Mutating a nanobody against ribosomal protein uL14A

The target is uL14A, a protein of the large subunit of the eukaryotic ribosome. Its binding site combines strands and loops, with exposed hydrophobic side chains bordered by lysines and arginines. The structures and effects described here are computational predictions and may not reflect real binding.

The target sequence is: MSGNGAQGTKFRISLGLPVGAIMNCADNSGARNLYIIAVKGSGSRLNRLPAASLGDMVMATVKKGKPELRKKVMPAIVVRQAKSWRRRDGVFLYFEDNAGVIANPKGEMKGSAITGPVGKECADLWPRVASNSGVVV

The starting nanobody sequence is: EVQLVESGGGLVQAGGSLRLSCVASGIGAGIYNAAWYRQPPGNERDWVATILDGETYYADSVKGRFTVSRDNAKNTLYLQMNSLEPEDTATYYCWDIDKKIWGQGTLVTVSS

Predicted starting complex, target first:
């Protein structure tokens, strides 16, 4: 084990949220949903679909919610993913919905609380999301 | 099958303008929901602009300088790029959101 040097901190997660997908807003910012308009970091792979997975930051707009939140492009972090993904221990998980929270580019949430569980892969990447999470799974 | 071909790239001095085109060809070739991405040399492909459900969206780094539009009669997506800076140097790719296909890319080089 020690001879490997560094280990990765997470597996690749199956991409469950393409551009054009709508996810629930799980924070208390006043947004009810988040419409994904872009995913950052498609890499150098020409055939890669611009899509997000649990723990990714996306650019999103609010289609339902407070008027002051609509018609703006804001970063959002995916906290739940309905598409199943595999963890290092071989367990497959999925959530019942897709959900995200509004954040700034540094990962600081606009809201102060998250409704429902947050995937551990997300909480491990985003400390401010973790601190506002009631349940991490 | 549908193919996307970008054109309009080239060498331009800082402060200049270019208009990129992305033409869809083949049966069923309309472009409706689409985006531009760019890949600077040695870097990841990054989002530039999106037209989705009739609305346009822009990355902060290009807002006010770039305009995305489409011409349904010509099956063409455009990116008008004004006030170009050396940091805009990249290969620009169009992405058809509905058909989930990339174009081949067009190189833009902005010299100081």
């Amino acid at each position: 084990m020690s001879g490997n040097g560094a280990q990765g901190t997470k597996f690749r997660i199956s991409l469950g949220l393409p551009v054009g997908a709508i996810m629930n807003c799980a924070d208390n910012s006043g947004a009810r949903n988040l419409y994904i308009i872009a995913v950052k970091g498609s890499g150098s792979r020409l055939n890669r679909l611009p899509a997000a997975s649990l723990g990714d930051m996306v650019m999103a707009t609010v289609k339902k919610g407070k008027p002051e939140l609509r018609k703006k492009v804001m970063p959002a972090i995916v906290v739940r993913q309905a598409k199943s993904w595999r963890r290092r221990d071989g367990v497959f998980l999925y959530f019942e919905d897709n959900a995200g929270v509004i954040a700034n580019p540094k990962g600081e949430m606009k809201g102060s609380a998250i409704t429902g569980p947050v995937g551990k892969e997300c909480a491990d990447l985003w400390p401010r999301v973790a601190s506002n999470s009631g349940v991490v799974v | 099958e549908v193919q996307l071909v970008e054109s309009g790239g080239g060498l331009v001095q800082a402060g200049g303008s270019l208009r990129l085109s992305c033409v869809a060809s083949g049966i069923g070739a309309g472009i409706y929901n689409a985006a531009w991405y760019r890949q600077p040399p040695g870097n990841e492909r990054d989002w530039v602009a999106t037209i989705l459900d009739g609305e346009t969206y822009y990355a902060d780094s290009v807002k006010g300088r770039f305009t995305v539009s489409r011409d349904n009669a010509k099956n063409t997506l455009y990116l008008q790029m004004n006030s170009l800076e050396p940091e805009d140097t990249a290969t620009y790719y169009c992405w058809d959101i509905d058909k989930k296909i990339w174009g081949q890319g067009t190189l833009v080089t902005v010299s100081s």

Residues are numbered sequentially along each chain, not by an antibody scheme. On the target, strand residues Tyr35, Ile37, Met59 and Thr61 lie near loop residues Lys71 to Val73, while another loop runs from Lys40 to Pro50. The nanobody initially meets the strands mainly with CDR2 and framework Trp47, and the latter loop with CDR3 and other framework residues. Each mutant is built on and compared with the reference, the best design so far.

Introduced into the binder, Tyr57Glu/Ile97Leu gives a lower predicted affinity. In the reference, CDR2 Tyr57 rests on target Ile37 and Val73 and hydrogen bonds to Lys63, while CDR3 Ile97 touches target Val19. The mutant has no reliable pose, but glutamate plausibly covers that hydrophobic surface less well than a ring.

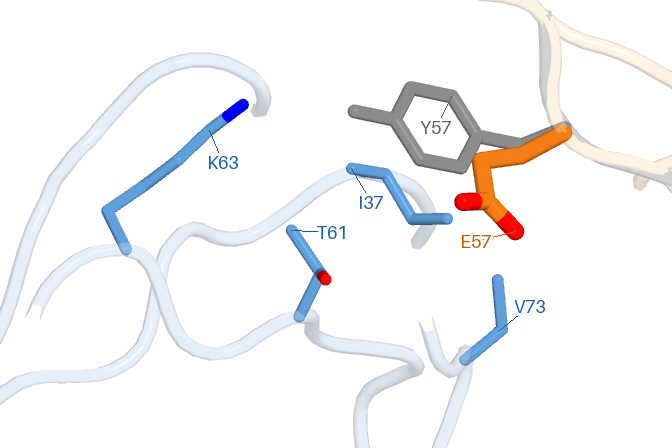
Tyr57Glu overlaid on the reference pose near target Ile37, Lys63 and Val73, with the old side chain gray, the new one orange and target residues blue. Dashes in these pictures mark polar contacts in a single prediction; the discussion ignores those that don't recur across predictions.

Tyr57Asp/Trp95Val is predicted to yield a much looser binder. It removes both the ring at 57 and the CDR3 indole lying against target Leu49 and Pro50. No dependable pose emerges, though both smaller replacements probably leave nonpolar surface uncovered.

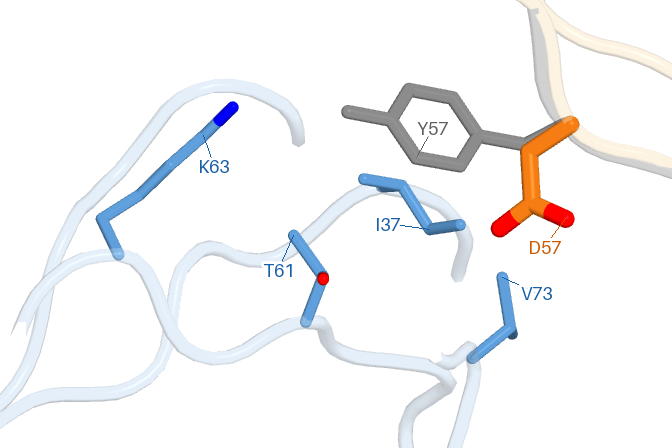
Tyr57Asp overlaid on the reference pose, with target Ile37, Lys63 and Val73.

As for Tyr57Pro/Trp95Tyr/Lys100Ser, the binder is expected to bind worse. Position 95 stays aromatic, but proline constrains the CDR2 backbone, and serine lacks the long chain that CDR3 Lys100 lays on target Leu49. With the placement uncertain, any of these could be responsible.

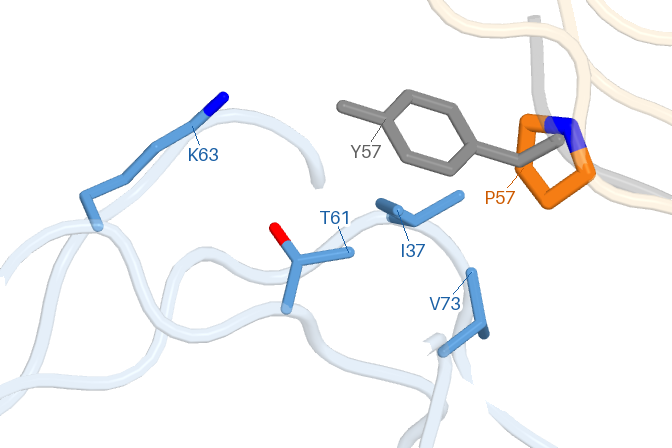
Tyr57Pro beside target Ile37, Lys63 and Val73.

The Leu52Tyr/Tyr57His/Trp95Phe mutant's modelled grip is tighter than before, and it becomes the reference. The binder shifts on the target. In CDR2, Leu52 touched target Tyr35, whereas Tyr52 spreads over Ile37, Thr61 and Val73. His57 gives up target Ile37 and Lys63, keeps Val73 and reaches Met59. Phe95 retains target Leu49 and Pro50 and adds Val19.

Elsewhere, binder Glu44 gains a salt bridge to target Arg12, and binder Ile97 now meets target Ile37. Binder Trp47 leaves Ile37, and the hydrogen bonds from binder Thr50 and Asp53 to target Ile37 and Tyr35 disappear. Better-fitting rings may outweigh these losses, although no single mutation can be credited.

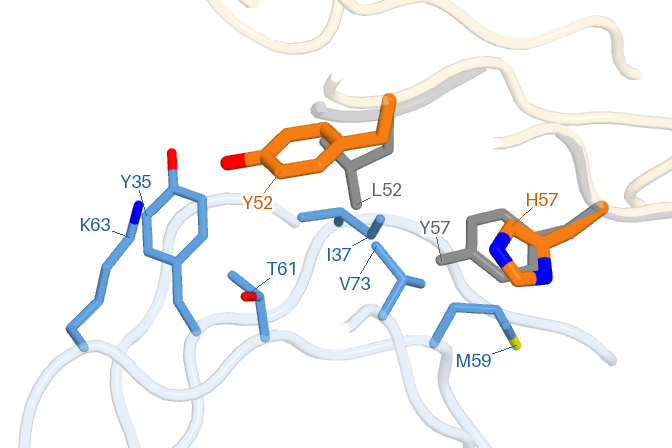
Leu52Tyr and Tyr57His, with the old binder overlaid on the new pose, among target Tyr35, Ile37, Met59, Thr61 and Val73.

With Tyr52Phe/Glu55Asp, predicted affinity falls sharply. Phe52 keeps target Ile37 and Thr61 but trades Val73 for Tyr35. CDR2 Glu55 only grazed target Lys71 to Val73, and the shorter aspartate grazes Lys71 alone. Binder His57 also loses target Met59, and binder Ile97 loses target Ile37. Even these conservative changes appear to loosen the surrounding packing.

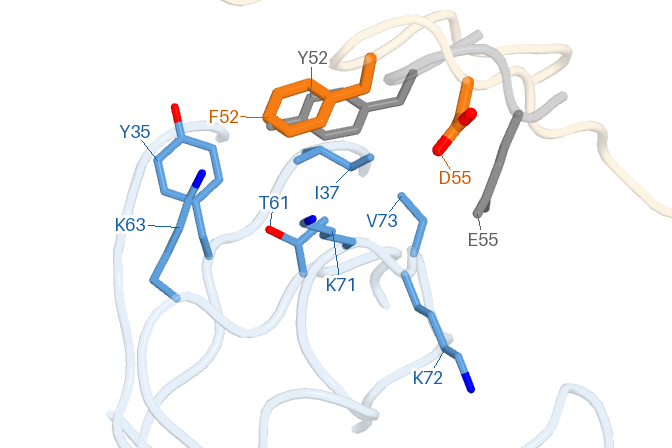
Tyr52Phe and Glu55Asp near target Tyr35, Ile37, Thr61, Lys71 and Val73.

Applied to the reference, Phe95Met/Lys100Tyr yields a far weaker binder in the prediction. Both original side chains touch target Leu49, and Phe95 also covers Val19 and Pro50. Flexible methionine may replace the flat ring poorly, or tyrosine may crowd it; there is no trustworthy pose to decide.

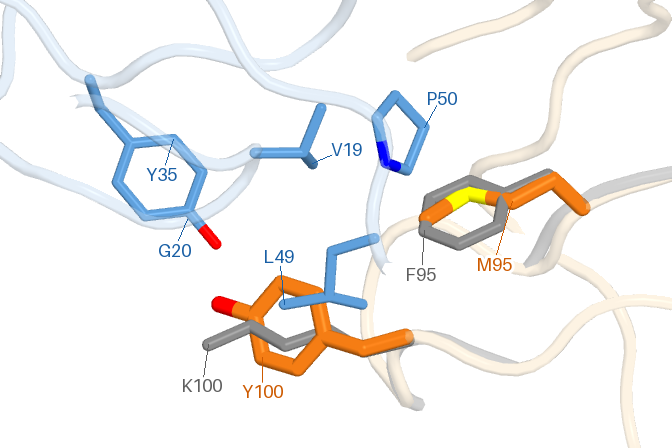
Phe95Met and Lys100Tyr overlaid on the reference pose, with target Val19, Leu49 and Pro50.

With His57Leu/Phe95Trp, the binder is expected to end up binding much worse, and its position is unresolved. Leucine replaces the polar ring on target Met59 and Val73. Tryptophan was accommodated at 95 in the starting design, so if it contributes to the loss, the reason may be the shifted pose.

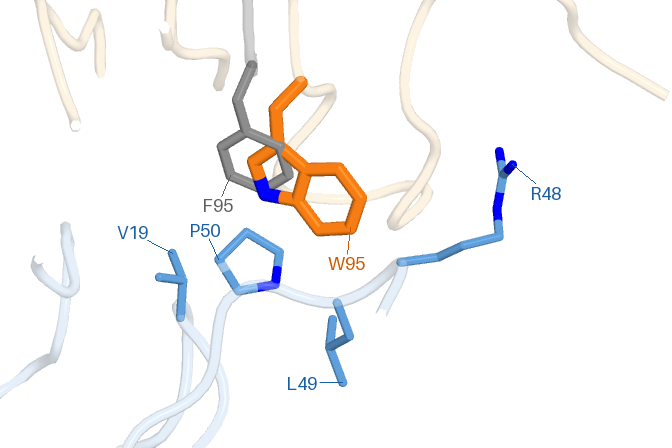
Phe95Trp beside target Val19, Leu49 and Pro50.

The computed grip of Tyr52Met/Phe95Tyr is looser than that of the reference. Met52 touches target Tyr35 and Ile37 but abandons Thr61 and Val73, while Tyr95 loses target Val19. The pose shifts, restoring the starting contacts of binder Trp47, Thr50 and Asp53. However, the salt bridge to target Arg12, a backbone hydrogen bond to target Gly43 and the contact of binder His57 with target Met59 are lost. The recovered contacts apparently do not compensate.

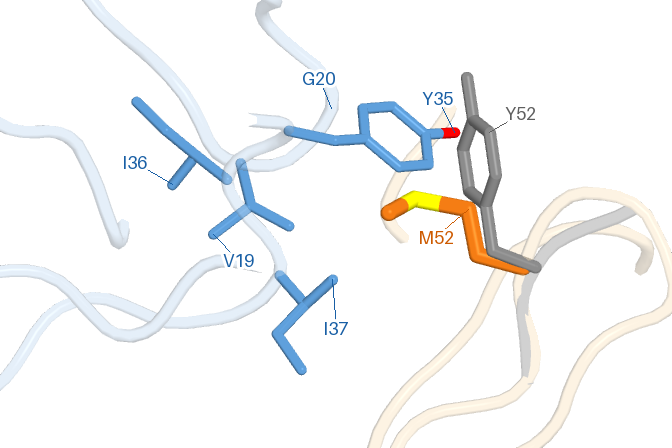
Tyr52Met, with the old binder overlaid on the new pose, near target Val19, Tyr35 and Ile37.

Introducing Asp53Asn/Glu55Gln improves the predicted affinity, and both mutations pass into the reference. CDR2 position 53 has no persistent target contact before or after. Where Glu55 only brushed the target, Gln55 hydrogen bonds to the backbone of Lys71 and Val73 and lies against Lys72 and Val73. An amide can donate hydrogen bonds to backbone carbonyls, which a carboxylate cannot. This may explain why neutral glutamine suits a lysine-rich loop, though it is not tested alone.

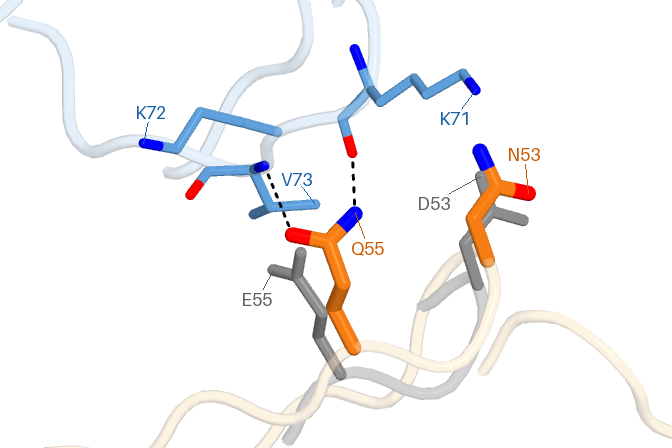
Glu55Gln and Asp53Asn with target Lys71, Lys72 and Val73.

Gln55Tyr/Ile97Met is predicted to produce a much looser binder. Tyrosine removes the amide that engages the target backbone at Lys71 and Val73, and methionine replaces the branched side chain on target Ile37. Losing those hydrogen bonds is a plausible cause, but no convincing pose is available to check it.

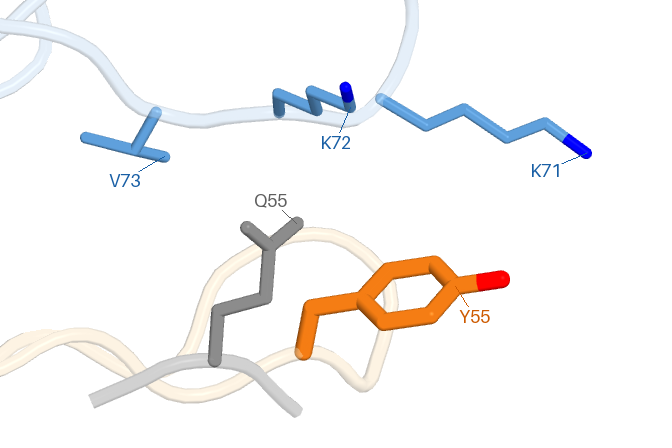
Gln55Tyr beside target Lys71, Lys72 and Val73.

As for His57Met/Lys100Asn, modelled binding is far worse, with no settled pose. In the current reference, His57 both lies on target Met59 and Val73 and hydrogen bonds to the Val73 backbone. Methionine could supply the packing but hardly that bond, and the shorter asparagine may fall short of target Leu49.

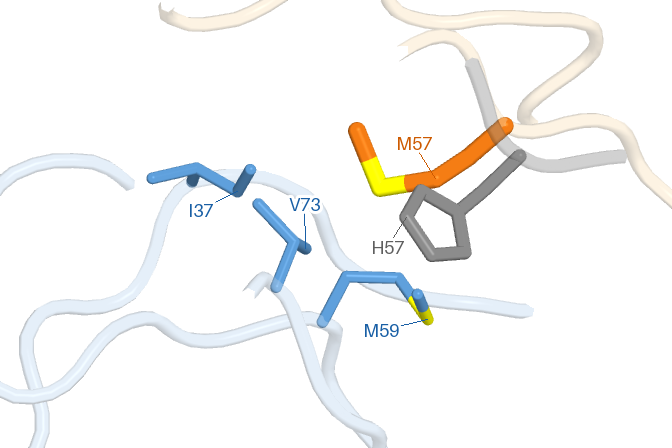
His57Met among target Ile37, Met59 and Val73.

The Tyr52Arg/His57Lys/Ile97Val mutant is expected to hold the target much more weakly. It replaces both CDR2 rings with cations and trims the side chain on target Ile37. The complex cannot be placed with confidence, but positive charges seem ill suited to a hydrophobic patch bordered by lysines.

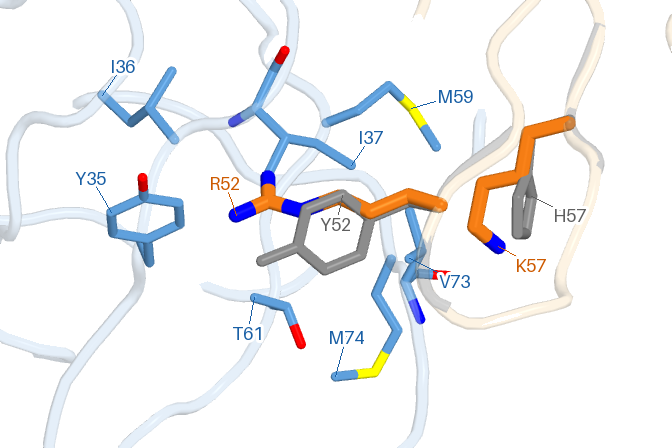
Tyr52Arg and His57Lys overlaid on the reference pose, with target Ile37, Met59, Thr61 and Val73.

Thr50Val/Asp98Asn raises the predicted affinity and is carried forward as the reference. CDR2 Thr50 lightly touched target Ile37 and Ala38, and valine just brushes Ile37. CDR3 position 98 makes no lasting target contact in either form. Binder framework Asp46 gains a hydrogen bond to the backbone of target Gly41, but the mutated residues' own contacts do not explain the improvement.

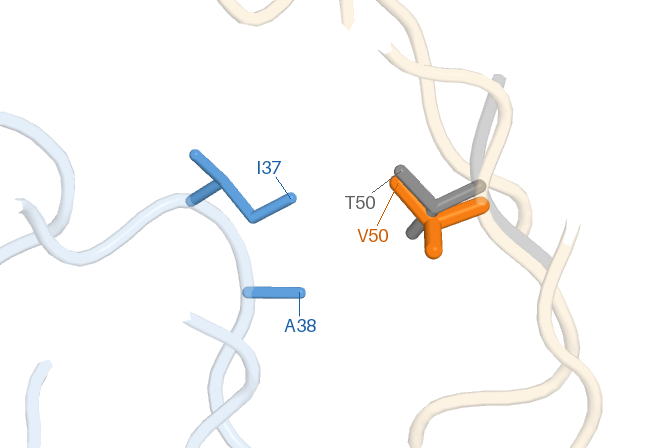
Thr50Val beside target Ile37 and Ala38.

Tyr52His/Phe95Tyr, applied to this reference, yields a far looser binder in the model. His52 keeps target Ile37 and Thr61 but misses Val73, and Tyr95 again lacks the contact with target Val19. Binder Val50 settles onto target Ile37, while binder Gln55 stops packing on target Val73. Thinner coverage of these valines is a likely cost.

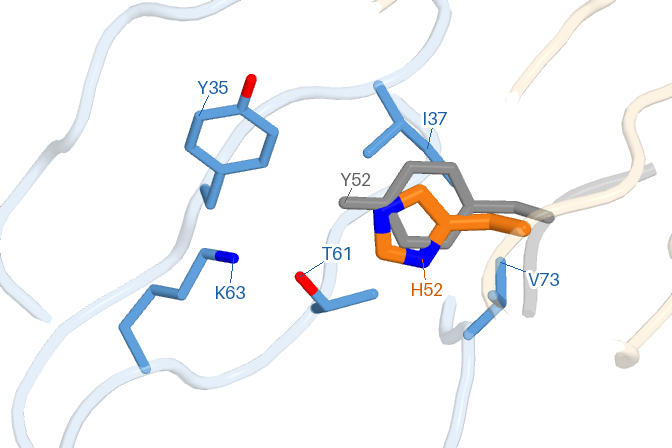
Tyr52His with target Ile37, Thr61 and Val73.

With Tyr52Phe/Asn53Leu/Phe95Tyr, the binder is predicted to bind much worse. It removes a hydroxyl at 52, adds one at 95 and puts leucine where Asn53 grazes target Lys71. No reliable pose results, although Phe52 and Tyr95 each missed a target valine in earlier mutants.

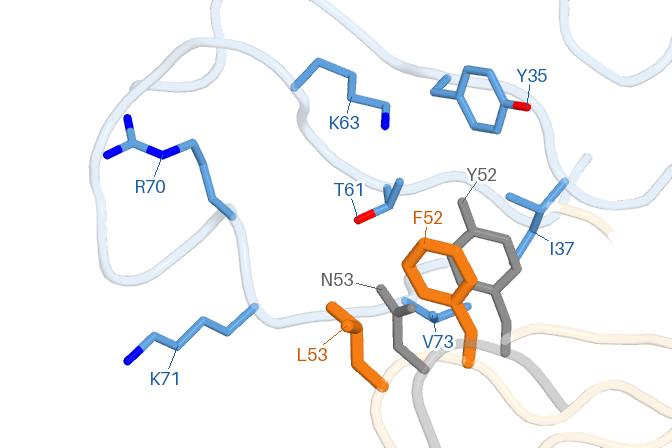
Tyr52Phe and Asn53Leu near target Ile37, Thr61, Lys71 and Val73.

The predicted grip of Tyr52Arg/Ile97Leu is far looser than that of the reference. Both original residues touch target Ile37, and the mutations change the charge of one and the branching of the other. The pose is again uncertain. This loss occurs with His57 intact, suggesting that Lys57 need not have been the only problem in the earlier Arg52 mutant.

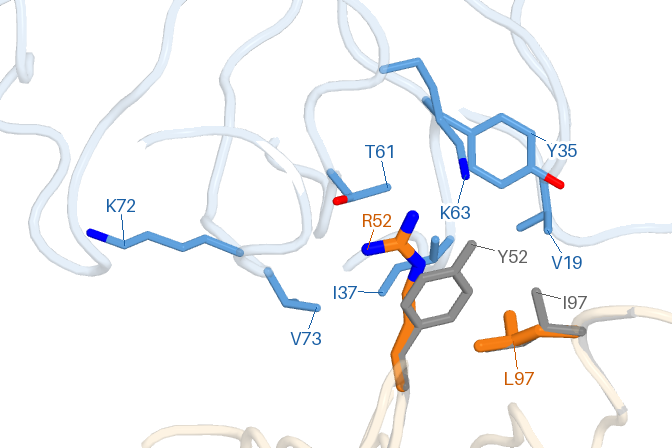
Tyr52Arg and Ile97Leu overlaid on the reference pose, with target Val19, Ile37, Thr61 and Val73.

Introduced together, Tyr52His/His57Tyr greatly reduce the computed affinity. His52 keeps target Ile37 and Val73 but loses Thr61. Tyr57 retains target Met59 and Val73 and adds Pro75, yet lacks the backbone hydrogen bond to Val73. Binder Asp46 and Trp47 gain contacts with target Lys40 and Val39, respectively, while binder Glu44 and Gln55 lose packing on target Gly43 and Val73. The two rings thus appear not to be interchangeable.

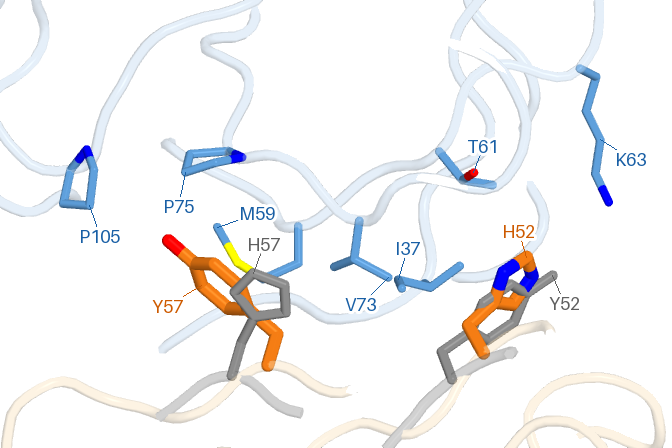
Tyr52His and His57Tyr among target Ile37, Met59, Thr61, Val73 and Pro75.

The best design overall carries Thr50Val/Leu52Tyr/Asp53Asn/Glu55Gln/Tyr57His/Trp95Phe/Asp98Asn. It is predicted to bind far better than the starting nanobody, with a confidently modelled interface.

Its sequence is: EVQLVESGGGLVQAGGSLRLSCVASGIGAGIYNAAWYRQPPGNERDWVAVIYNGQTHYADSVKGRFTVSRDNAKNTLYLQMNSLEPEDTATYYCFDINKKIWGQGTLVTVSS

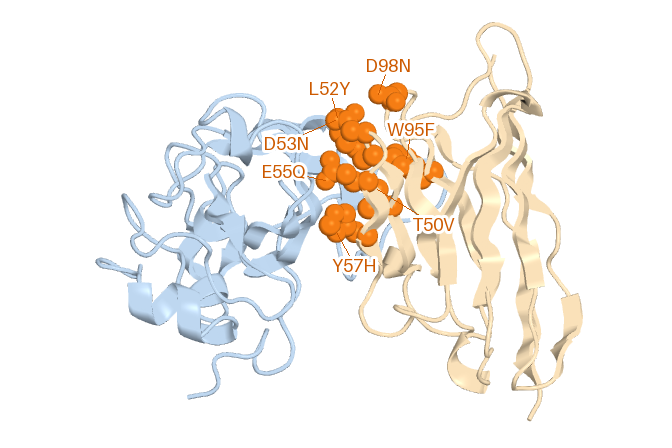
The final complex, with the target pale blue, the binder pale orange and side chains that differ from the start shown as orange spheres.

For this target, the predictions favor a CDR2 that combines nonpolar packing with hydrogen bonds to the target backbone. Tyrosine at binder position 52 is the only residue seen to span target Ile37, Thr61 and Val73 together. Histidine at 57 covers target Met59 and bonds to the backbone of Val73, while glutamine at 55 bonds to that of Lys71 and Val73. In CDR3, the preference is for phenylalanine at 95 against target Val19, Leu49 and Pro50, isoleucine at 97 on target Ile37, and the long chain of Lys100 on target Leu49.

The unmutated framework also carries the modelled interface. Binder Tyr37, Trp47, Tyr93 and Trp102 provide aromatic packing, Glu44 pairs with target Arg12, and Asp46 bonds to the backbone of target Gly41. The predictions argue against charged residues at binder positions 52 and 57, against replacing Gln55 with a bulky ring, and against even close substitutes for Tyr52 or Phe95. Since every mutant combines mutations, these preferences are best read as applying to the set together.